How does a protein grip a surface that is mostly charged and polar? This site on a bacterial phosphotyrosine protein phosphatase I domain-containing protein is rich in glutamate and aspartate, with a lysine and a few aromatic and aliphatic side chains among them. Water already serves the polar groups well, so a binder has to replace the hydrogen bonds it displaces.

Target sequence: MTKVLFLCSKNKLRSPTAESIFSNVEGWEVYSAGISNDAEVHVSLEDIEWADYIFVMEKAHKKKLSSKFASAINSQPVISLDIPDSYEYMNKELIKMLKDKVPSLVR

Starting nanobody (VHH): QLQLVESGGGLVQAGGSLRLSCTASGSTYTMGWFRQGPGKEREFVAVIFGSDGSTYYVDSVKGRFTISRDNAKNTLYLQMNSLKSEDTAVYYCAADSSPRDRIFPYWGKGTRVTVSS

Co-folded model of the target and the binder:
């Protein structure tokens, strides 16, 4: 099982959309969380250590994650998808961007 | 484990209204409605988040549909107004039971809505 973690700031719009659409991919185990302390599900050290791939939505998220969890990020890639915070949950354009960007990045 | 039972579907004329209900057998956190029209994949309709009660809708139903919940009755609602033929679908209730559950592990069997002209 390839363990894929999706992160955005609050875990309400972008990362839960990613979790929803990739949850049925054969061979993947998918989870989402938020980097902000007030997120729906706040990301934990255990989540970072669990993941084989970590996707964030913006480069600023990557920097914030690295500063908070540097010791837990060893060899797993942390990849910014560069998806702006302008989409509601399950928005069709957001879904298309995720489907276009994510599968080719998971090996 | 968590069971979701939808009701309130039926046949309605275009322009009409229906109210769907979904009763949960236990605690729920975030809940939503999805639908599957004839020959189509299942699509998102509306969500109500457990953390703060915020709601989001697919664009095609904004201003016409309202998601709400009654926590005392463990019941989710979808008020559907100004119904159109393209709203014809089986409507599914979906839920998680805690903030750390995956989205969405629990699904109802669905209730059919048919909008006739």
């Amino acid at each position: 099982m390839t363990k894929v973690l999706f992160l955005c700031s609050k875990n309400k719009l972008r990362s839960p959309t990613a979790e929803s659409i990739f949850s049925n991919v054969e061979g993947w185990e998918v989870y989402s969380a938020g980097i902000s302390n007030d997120a729906e599900v706040h990301v934990s050290l255990e989540d970072i250590e669990w993941a084989d791939y970590i996707f964030v939505m913006e480069k600023a998220h990557k920097k914030k994650l690295s500063s908070k969890f540097a010791s837990a990020i060893n060899s797993q890639p942390v990849i910014s998808l560069d998806i702006p915070d302008s989409y509601e949950y399950m928005n069709k354009e957001l879904i298309k961007m995720l489907k276009d960007k994510v599968p080719s990045l998971v090996r | 484990q968590l069971q979701l039972v939808e009701s309130g579907g039926g046949l309605v004329q275009a322009g009409g209204s229906l109210r769907l209900s979904c009763t949960a057998s236990g605690s729920t956190y975030t809940m939503g409605w999805f639908r599957q029209g004839p020959g189509k994949e299942r699509e998102f309709v509306a969500v109500i988040f457990g953390s703060d009660g915020s709601t989001y809708y697919v664009d095609s139903v904004k201003g016409r549909f309202t998601i709400s919940r009654d926590n005392a009755k463990n019941t989710l609602y979808l008020q559907m107004n100004s119904l159109k033929s393209e709203d014809t679908a089986v409507y599914y209730c979906a839920a998680d039971s805690s903030p750390r559950d995956r989205i969405f592990p629990y699904w109802g069997k669905g209730t059919r809505v048919t909008v006739s002209s």

All structures and binding effects here are computed, and none is measured. Residues are numbered sequentially along each chain, without an antibody scheme. Each variant makes substitutions in the working design, the best nanobody so far, and is compared with it.

## Variant 1: R100T/I103P/P105A

The binder's Arg100 forms a salt bridge with target Asp47, and its Ile103 rests on target Pro16 while hydrogen bonding through its backbone to target Glu19. Binder Pro105 has no steady partner. Predicted affinity falls, and no reliable binding pose emerges. Threonine lacks the charge and proline the backbone NH, so either could be responsible.

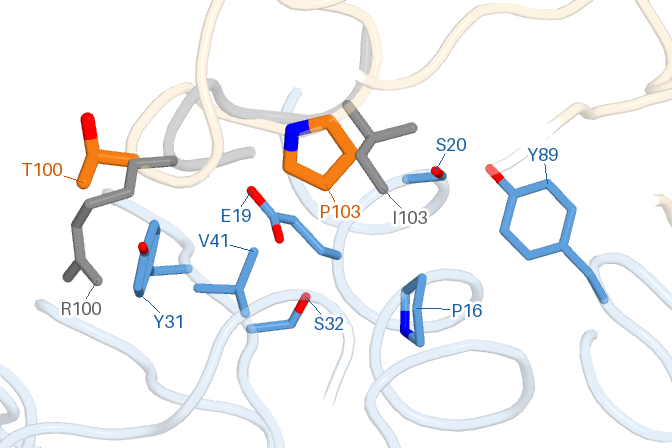
I103P and R100T near target Pro16, Glu19 and Tyr31, with old side chains in gray, new ones in orange and target residues in blue. These views use one predicted model apiece and draw its polar contacts as dashes; a bond that most other predictions lack is treated as absent in the text.

## Variant 2: S51G/R100S/I103F

Binder Ser51, which hydrogen bonds to target Glu40, is replaced along with Arg100 and Ile103. The predicted effect is negative. The nanobody's placement is uncertain, though the loss of polar side chains facing acidic partners is a plausible cause.

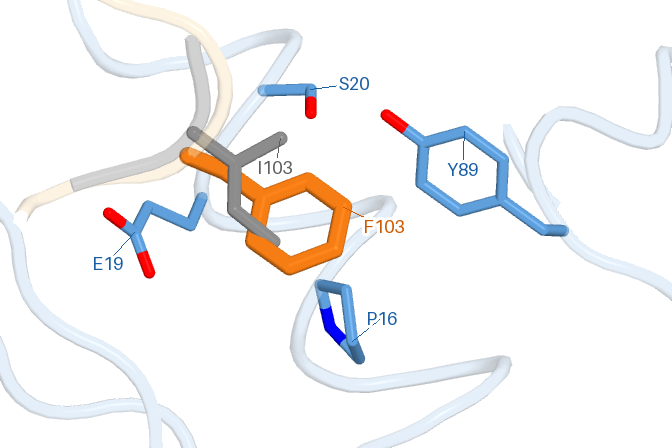
I103F beside target Pro16, Glu19, Ser20 and Tyr89.

## Variant 3: T30A/D52R/R102E

In the binder, Thr30 hydrogen bonds to target Glu40, Asp52 pairs with target Lys12, and Arg102 bonds to the backbone of target Val30. These substitutions are expected to hurt. No dependable pose results, but the charge reversals could set arginine against a lysine and glutamate against an acidic surface.

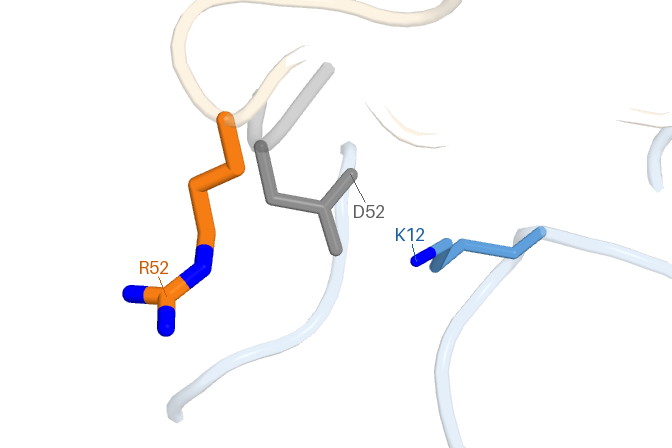
D52R near target Lys12, overlaid on the earlier design's pose.

## Variant 4: T30R/F49K/R100F

Alongside Thr30 and Arg100, this variant changes binder Phe49, which lies against target Lys12, Glu40 and Tyr89. The modelled interface deteriorates and has no well-defined arrangement. Giving up both an aromatic contact and a salt bridge may outweigh any attraction from the new positive charges.

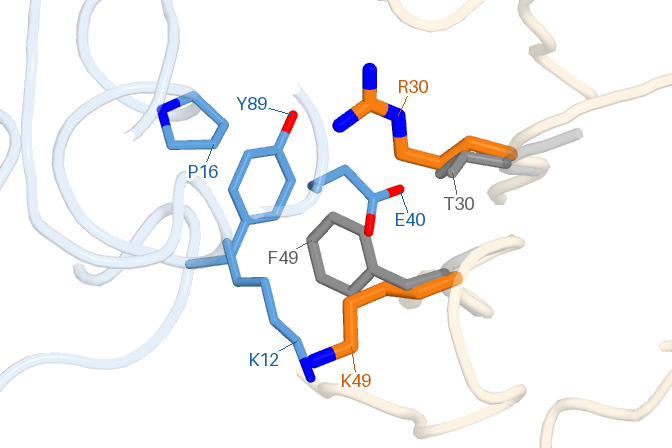
F49K and T30R near target Lys12, Glu40 and Tyr89, overlaid on the earlier design's pose.

## Variant 5: Y29N/R100S/R102E

Binder Tyr29 only grazes target Glu40, while the two arginines engage target Asp47, Tyr31 and Val30. The combination is expected to reduce affinity. The pose is unresolved, perhaps because a more negative loop suits this acidic site poorly.

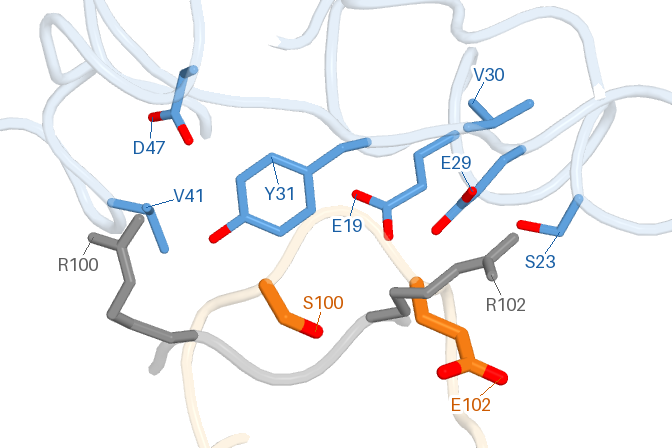
R100S and R102E near target Glu19, Val30, Tyr31 and Asp47, overlaid on the earlier design's pose.

## Variant 6: S51I/D52K/R102H

The outgoing residues make polar contacts with target Glu40, Lys12 and Val30, respectively. Predicted affinity drops, so the starting nanobody remains the working design. Without a trustworthy pose, repulsion between binder Lys52 and target Lys12 is only one possible explanation.

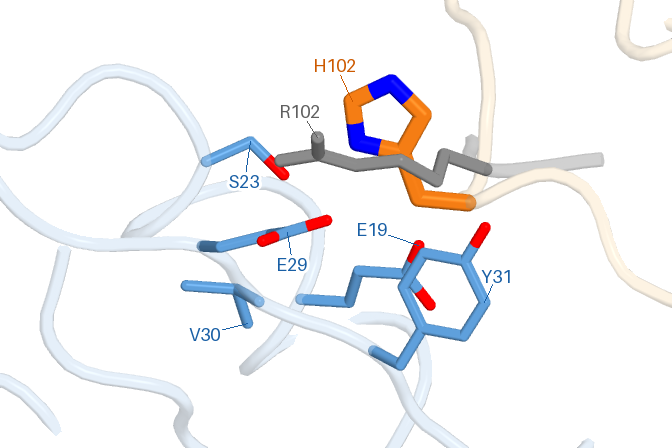
R102H near target Glu19, Glu29, Val30 and Tyr31.

## Variant 7: T30D/D96R/P105S

Binder Thr30 hydrogen bonds to target Glu40, whereas the binder's Asp96 and Pro105 make no lasting contact. The modelled interface improves, and this becomes the working design.

The contacts do not readily explain why. The new Asp30 sits near the like charge of target Glu40, and Arg96 just brushes target Pro16 and Tyr89. Binder Phe49 also loses its packing with target Tyr89, and Ile103 its bond to target Glu19. Reversing the charge at position 96 may suit the acidic surroundings, but that substitution is not tested alone.

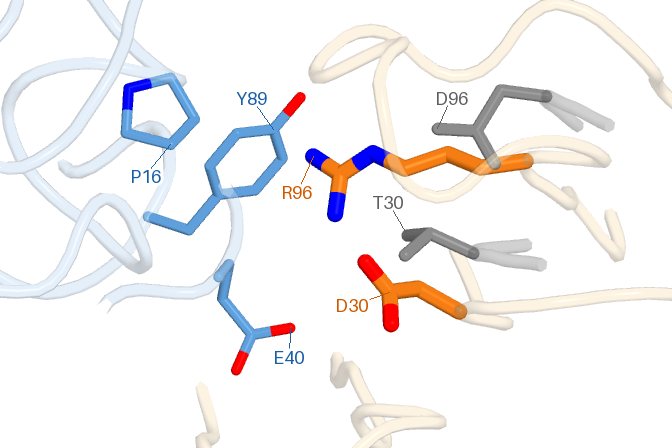
T30D and D96R with target Pro16, Glu40 and Tyr89.

## Variant 8: R96K/R100T/I103L

Binder Arg96 touches the target lightly, Arg100 engages target Tyr31, Val41 and Asp47, and Ile103 now leans on target Glu19 and Ser20. Predicted affinity falls sharply, leaving no reliable pose. R100T is the least conservative change and a natural suspect, although the others may contribute.

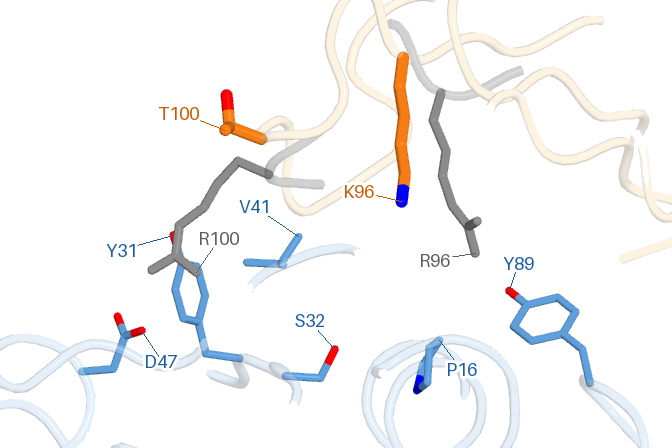
R100T and R96K among target Pro16, Tyr31, Val41, Asp47 and Tyr89.

## Variant 9: R102Y

Binder Arg102 currently lies against target Glu19. The predicted effect of this single substitution is strongly negative, and the nanobody cannot be placed with confidence. Tyrosine keeps the bulk but loses the charge, which suggests that electrostatic attraction or arginine's flexible reach matters here.

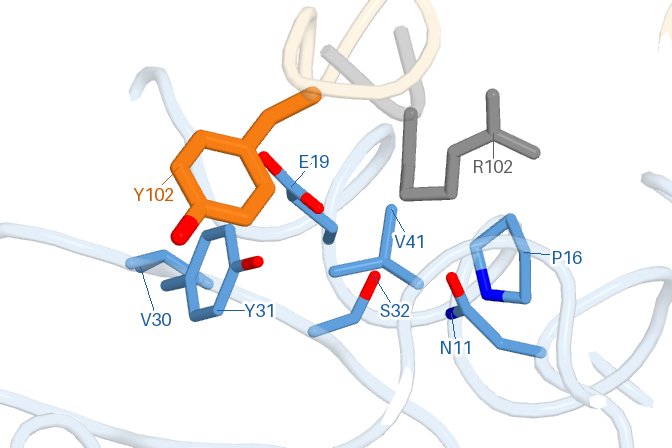
R102Y near target Glu19, Val30 and Tyr31, overlaid on the earlier design's pose.

## Variant 10: S51T/R100K/I103N

On the binder, Ser51 bonds to target Glu40, Arg100 bridges to target Asp47, and Ile103 contacts target Glu19 and Ser20. The modelled interface deteriorates badly, with no settled pose. Keeping a positive charge at position 100 is not enough in this combination, perhaps because arginine's shape or isoleucine's nonpolar surface is also needed.

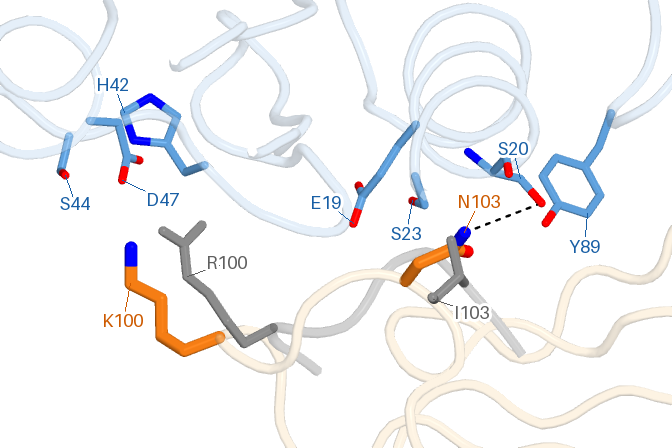
I103N and R100K near target Glu19, Ser20, Asp47 and Tyr89.

## Variant 11: F49Y/R102I/I103R

Binder Phe49 rests against target Lys12 and Glu40, and the binder's Arg102 and Ile103 both touch target Glu19. This set is expected to reduce affinity greatly. No clear pose is found. Losing Arg102 is costly by itself, and an arginine next door apparently does not compensate.

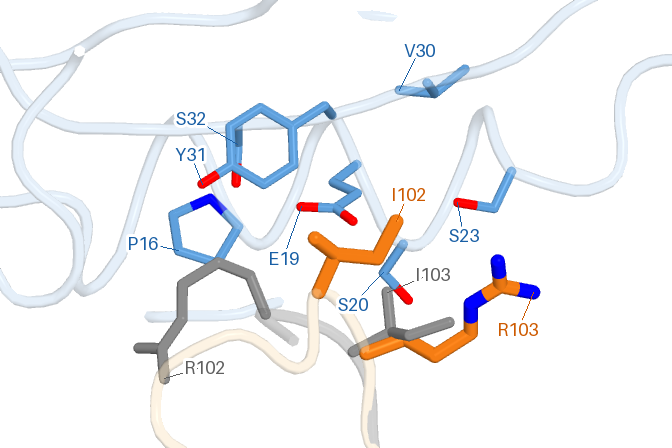
R102I and I103R near target Pro16, Glu19, Ser20 and Tyr31, overlaid on the earlier design's pose.

## Variant 12: S51R

The binder's small Ser51 hydrogen bonds to target Glu40. With arginine there, predicted affinity rises sharply, and the substitution is carried forward.

Arg51 lies along target Asp38 and Glu40, bonding to the backbone of the first and, through its own backbone, to the second. The pose shifts, bringing binder Tyr29 and Asp30 against target Glu40, while binder Arg100 leaves target Val41. A long, positive side chain probably complements this acidic loop in both shape and charge.

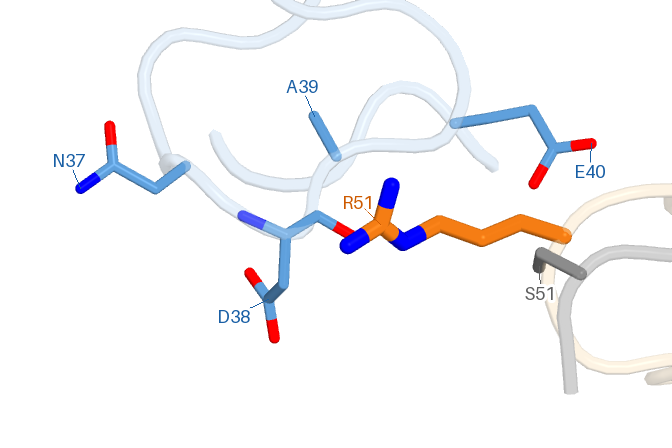
S51R beside target Asn37, Asp38, Ala39 and Glu40.

## Variant 13: F49Y/S54A/D101G

In the current pose, binder Phe49 contacts target Lys12, Glu40 and Tyr89. Binder Ser54 hydrogen bonds to target Lys12, and Asp101 skims target Tyr31. The changes are expected to enhance affinity, and all three join the working design.

Tyr49 stays against target Lys12 and Glu40 and adds a hydrogen bond to that lysine's backbone, while the new Ala54 and Gly101 make only glancing contact. The added hydroxyl is a plausible source of the gain, though its effect is not isolated.

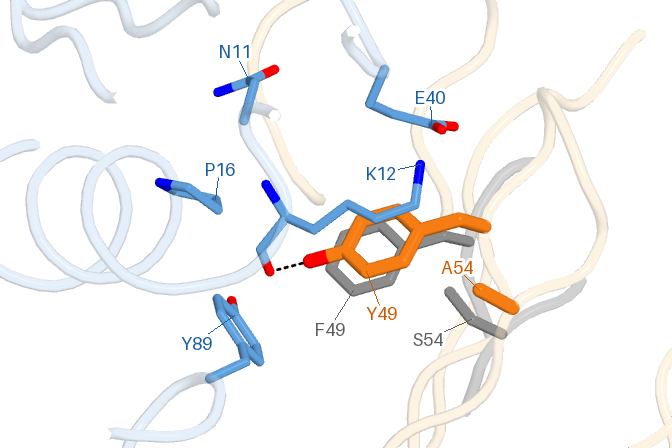
F49Y and S54A with target Asn11, Lys12, Glu40 and Tyr89.

## Variant 14: Y49T

Binder Tyr49 spans target Lys12 and Glu40, and threonine offers a hydroxyl on a shorter side chain. The swap is expected to hurt considerably. Thr49 makes no steady contact, binder Arg51 loses its bond to target Asp38, and a salt bridge that binder Arg96 has by now formed with target Glu19 disappears. The ring seems to provide both reach and support for other contacts.

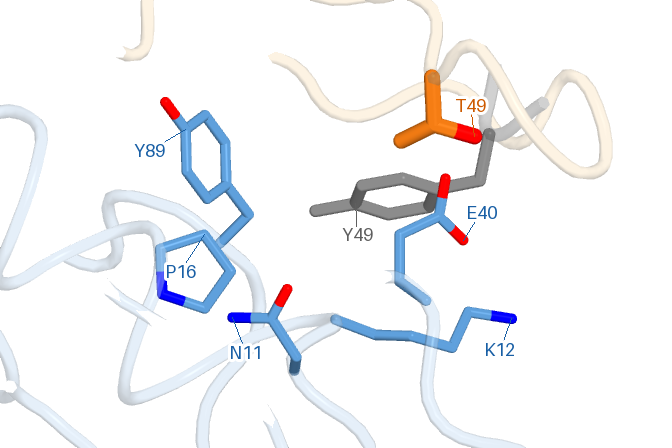
Y49T near target Lys12, Pro16, Glu40 and Tyr89.

## Variant 15: R51G

Binder Arg51 holds target Asp38 and Glu40 using both side chain and backbone. Predicted affinity falls with glycine. Only the backbone hydrogen bond to target Glu40 survives, implying that the side chain makes a contribution of its own.

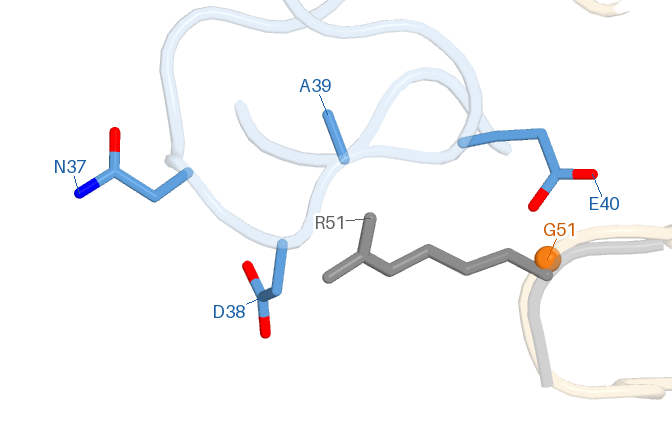
R51G beside target Asn37, Asp38, Ala39 and Glu40.

## Variant 16: Y49F/R51S/F104L

Binder Tyr49 and Arg51, bonded to the backbones of target Lys12 and Asp38, revert to their starting residues, and leucine replaces Phe104, which rests on target Tyr89. The predicted effect is negative.

Phe49 now touches target Tyr89, Ser51 bonds to target Glu40, and Leu104 meets target Ser20. Losing the bonds to the target backbone, including one from binder Tyr29, probably outweighs the contacts gained elsewhere.

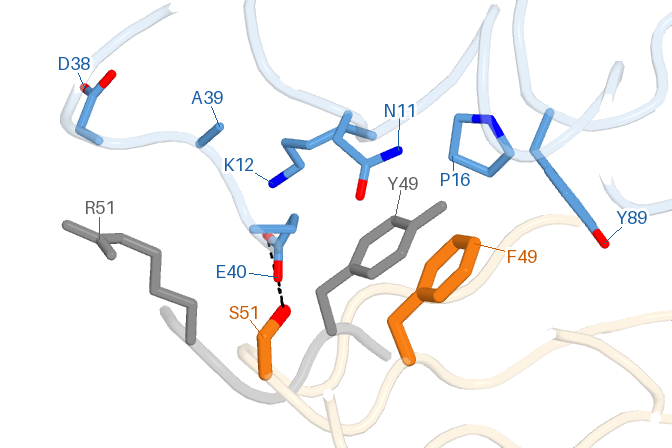
Y49F and R51S with target Lys12, Asp38, Glu40 and Tyr89.

## Variant 17: R51K/R96G/F104S

The binder's Arg51 lies along target Asp38 and Glu40, its Arg96 pairs with target Glu19, and its Phe104 meets target Tyr89. The modelled interface deteriorates markedly.

In a shifted pose, Lys51 keeps hold of target Glu40 and bonds to the backbone of target Ala39, but Gly96 has no steady partner and Ser104 scarcely reaches target Ser23. Binder Arg102 also loses a salt bridge with target Glu29. The cost is likely shared among these losses.

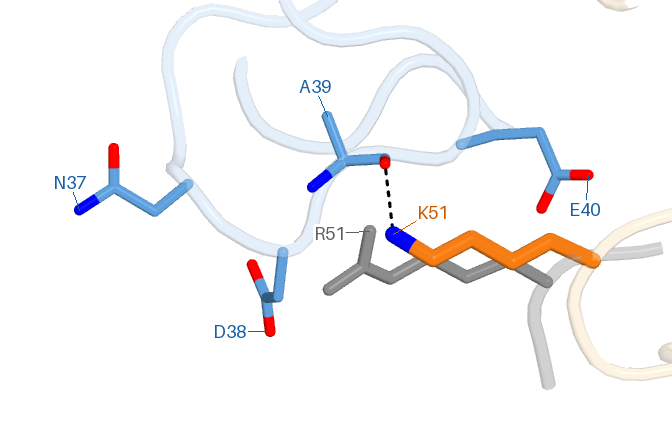
R51K beside target Asn37, Asp38, Ala39 and Glu40.

## The final design and what the site favors

The best design is variant 13, which carries T30D/F49Y/S51R/S54A/D96R/D101G/P105S relative to the start. Its predicted affinity is much higher, and its interface is modelled with confidence.

Final sequence: QLQLVESGGGLVQAGGSLRLSCTASGSTYDMGWFRQGPGKEREFVAVIYGRDGATYYVDSVKGRFTISRDNAKNTLYLQMNSLKSEDTAVYYCAARSSPRGRIFSYWGKGTRVTVSS

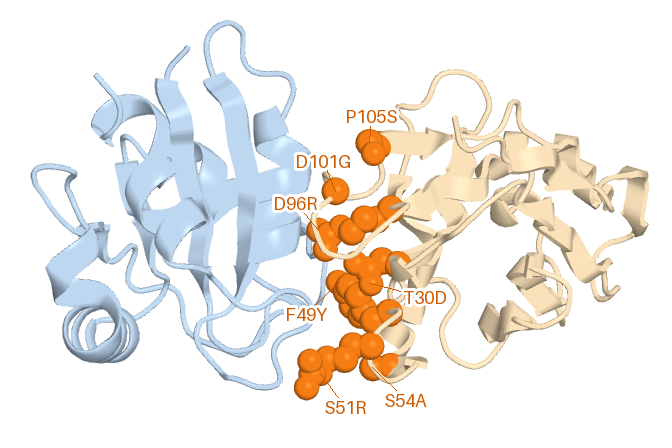
The final complex, with the target in pale blue, the binder in pale orange and side chains that differ from the start as orange spheres.

The predictions favor long, positive side chains facing the target's acids. Binder Arg51, on the target's Asp38 to Glu40 loop, and binder Arg102, paired with target Glu29, are both supported by single substitutions. The binder's Arg96 and Arg100 bridge to target Glu19 and Asp47, though their evidence comes from combined changes.

They also favor an aromatic ring at binder position 49, probably best a tyrosine that can bond to the backbone of target Lys12. The binder's nonpolar Phe44, Val47, Ile103 and Phe104 cover target Tyr89, although none is tested alone.

The changes to avoid, by these predictions, are shrinking positions 49 or 51 and stripping arginines from the binder's 96 to 102 stretch. Positive charge still needs the appropriate partner: binder Asp52 pairs with target Lys12, and both variants that include reversing its charge lower predicted affinity.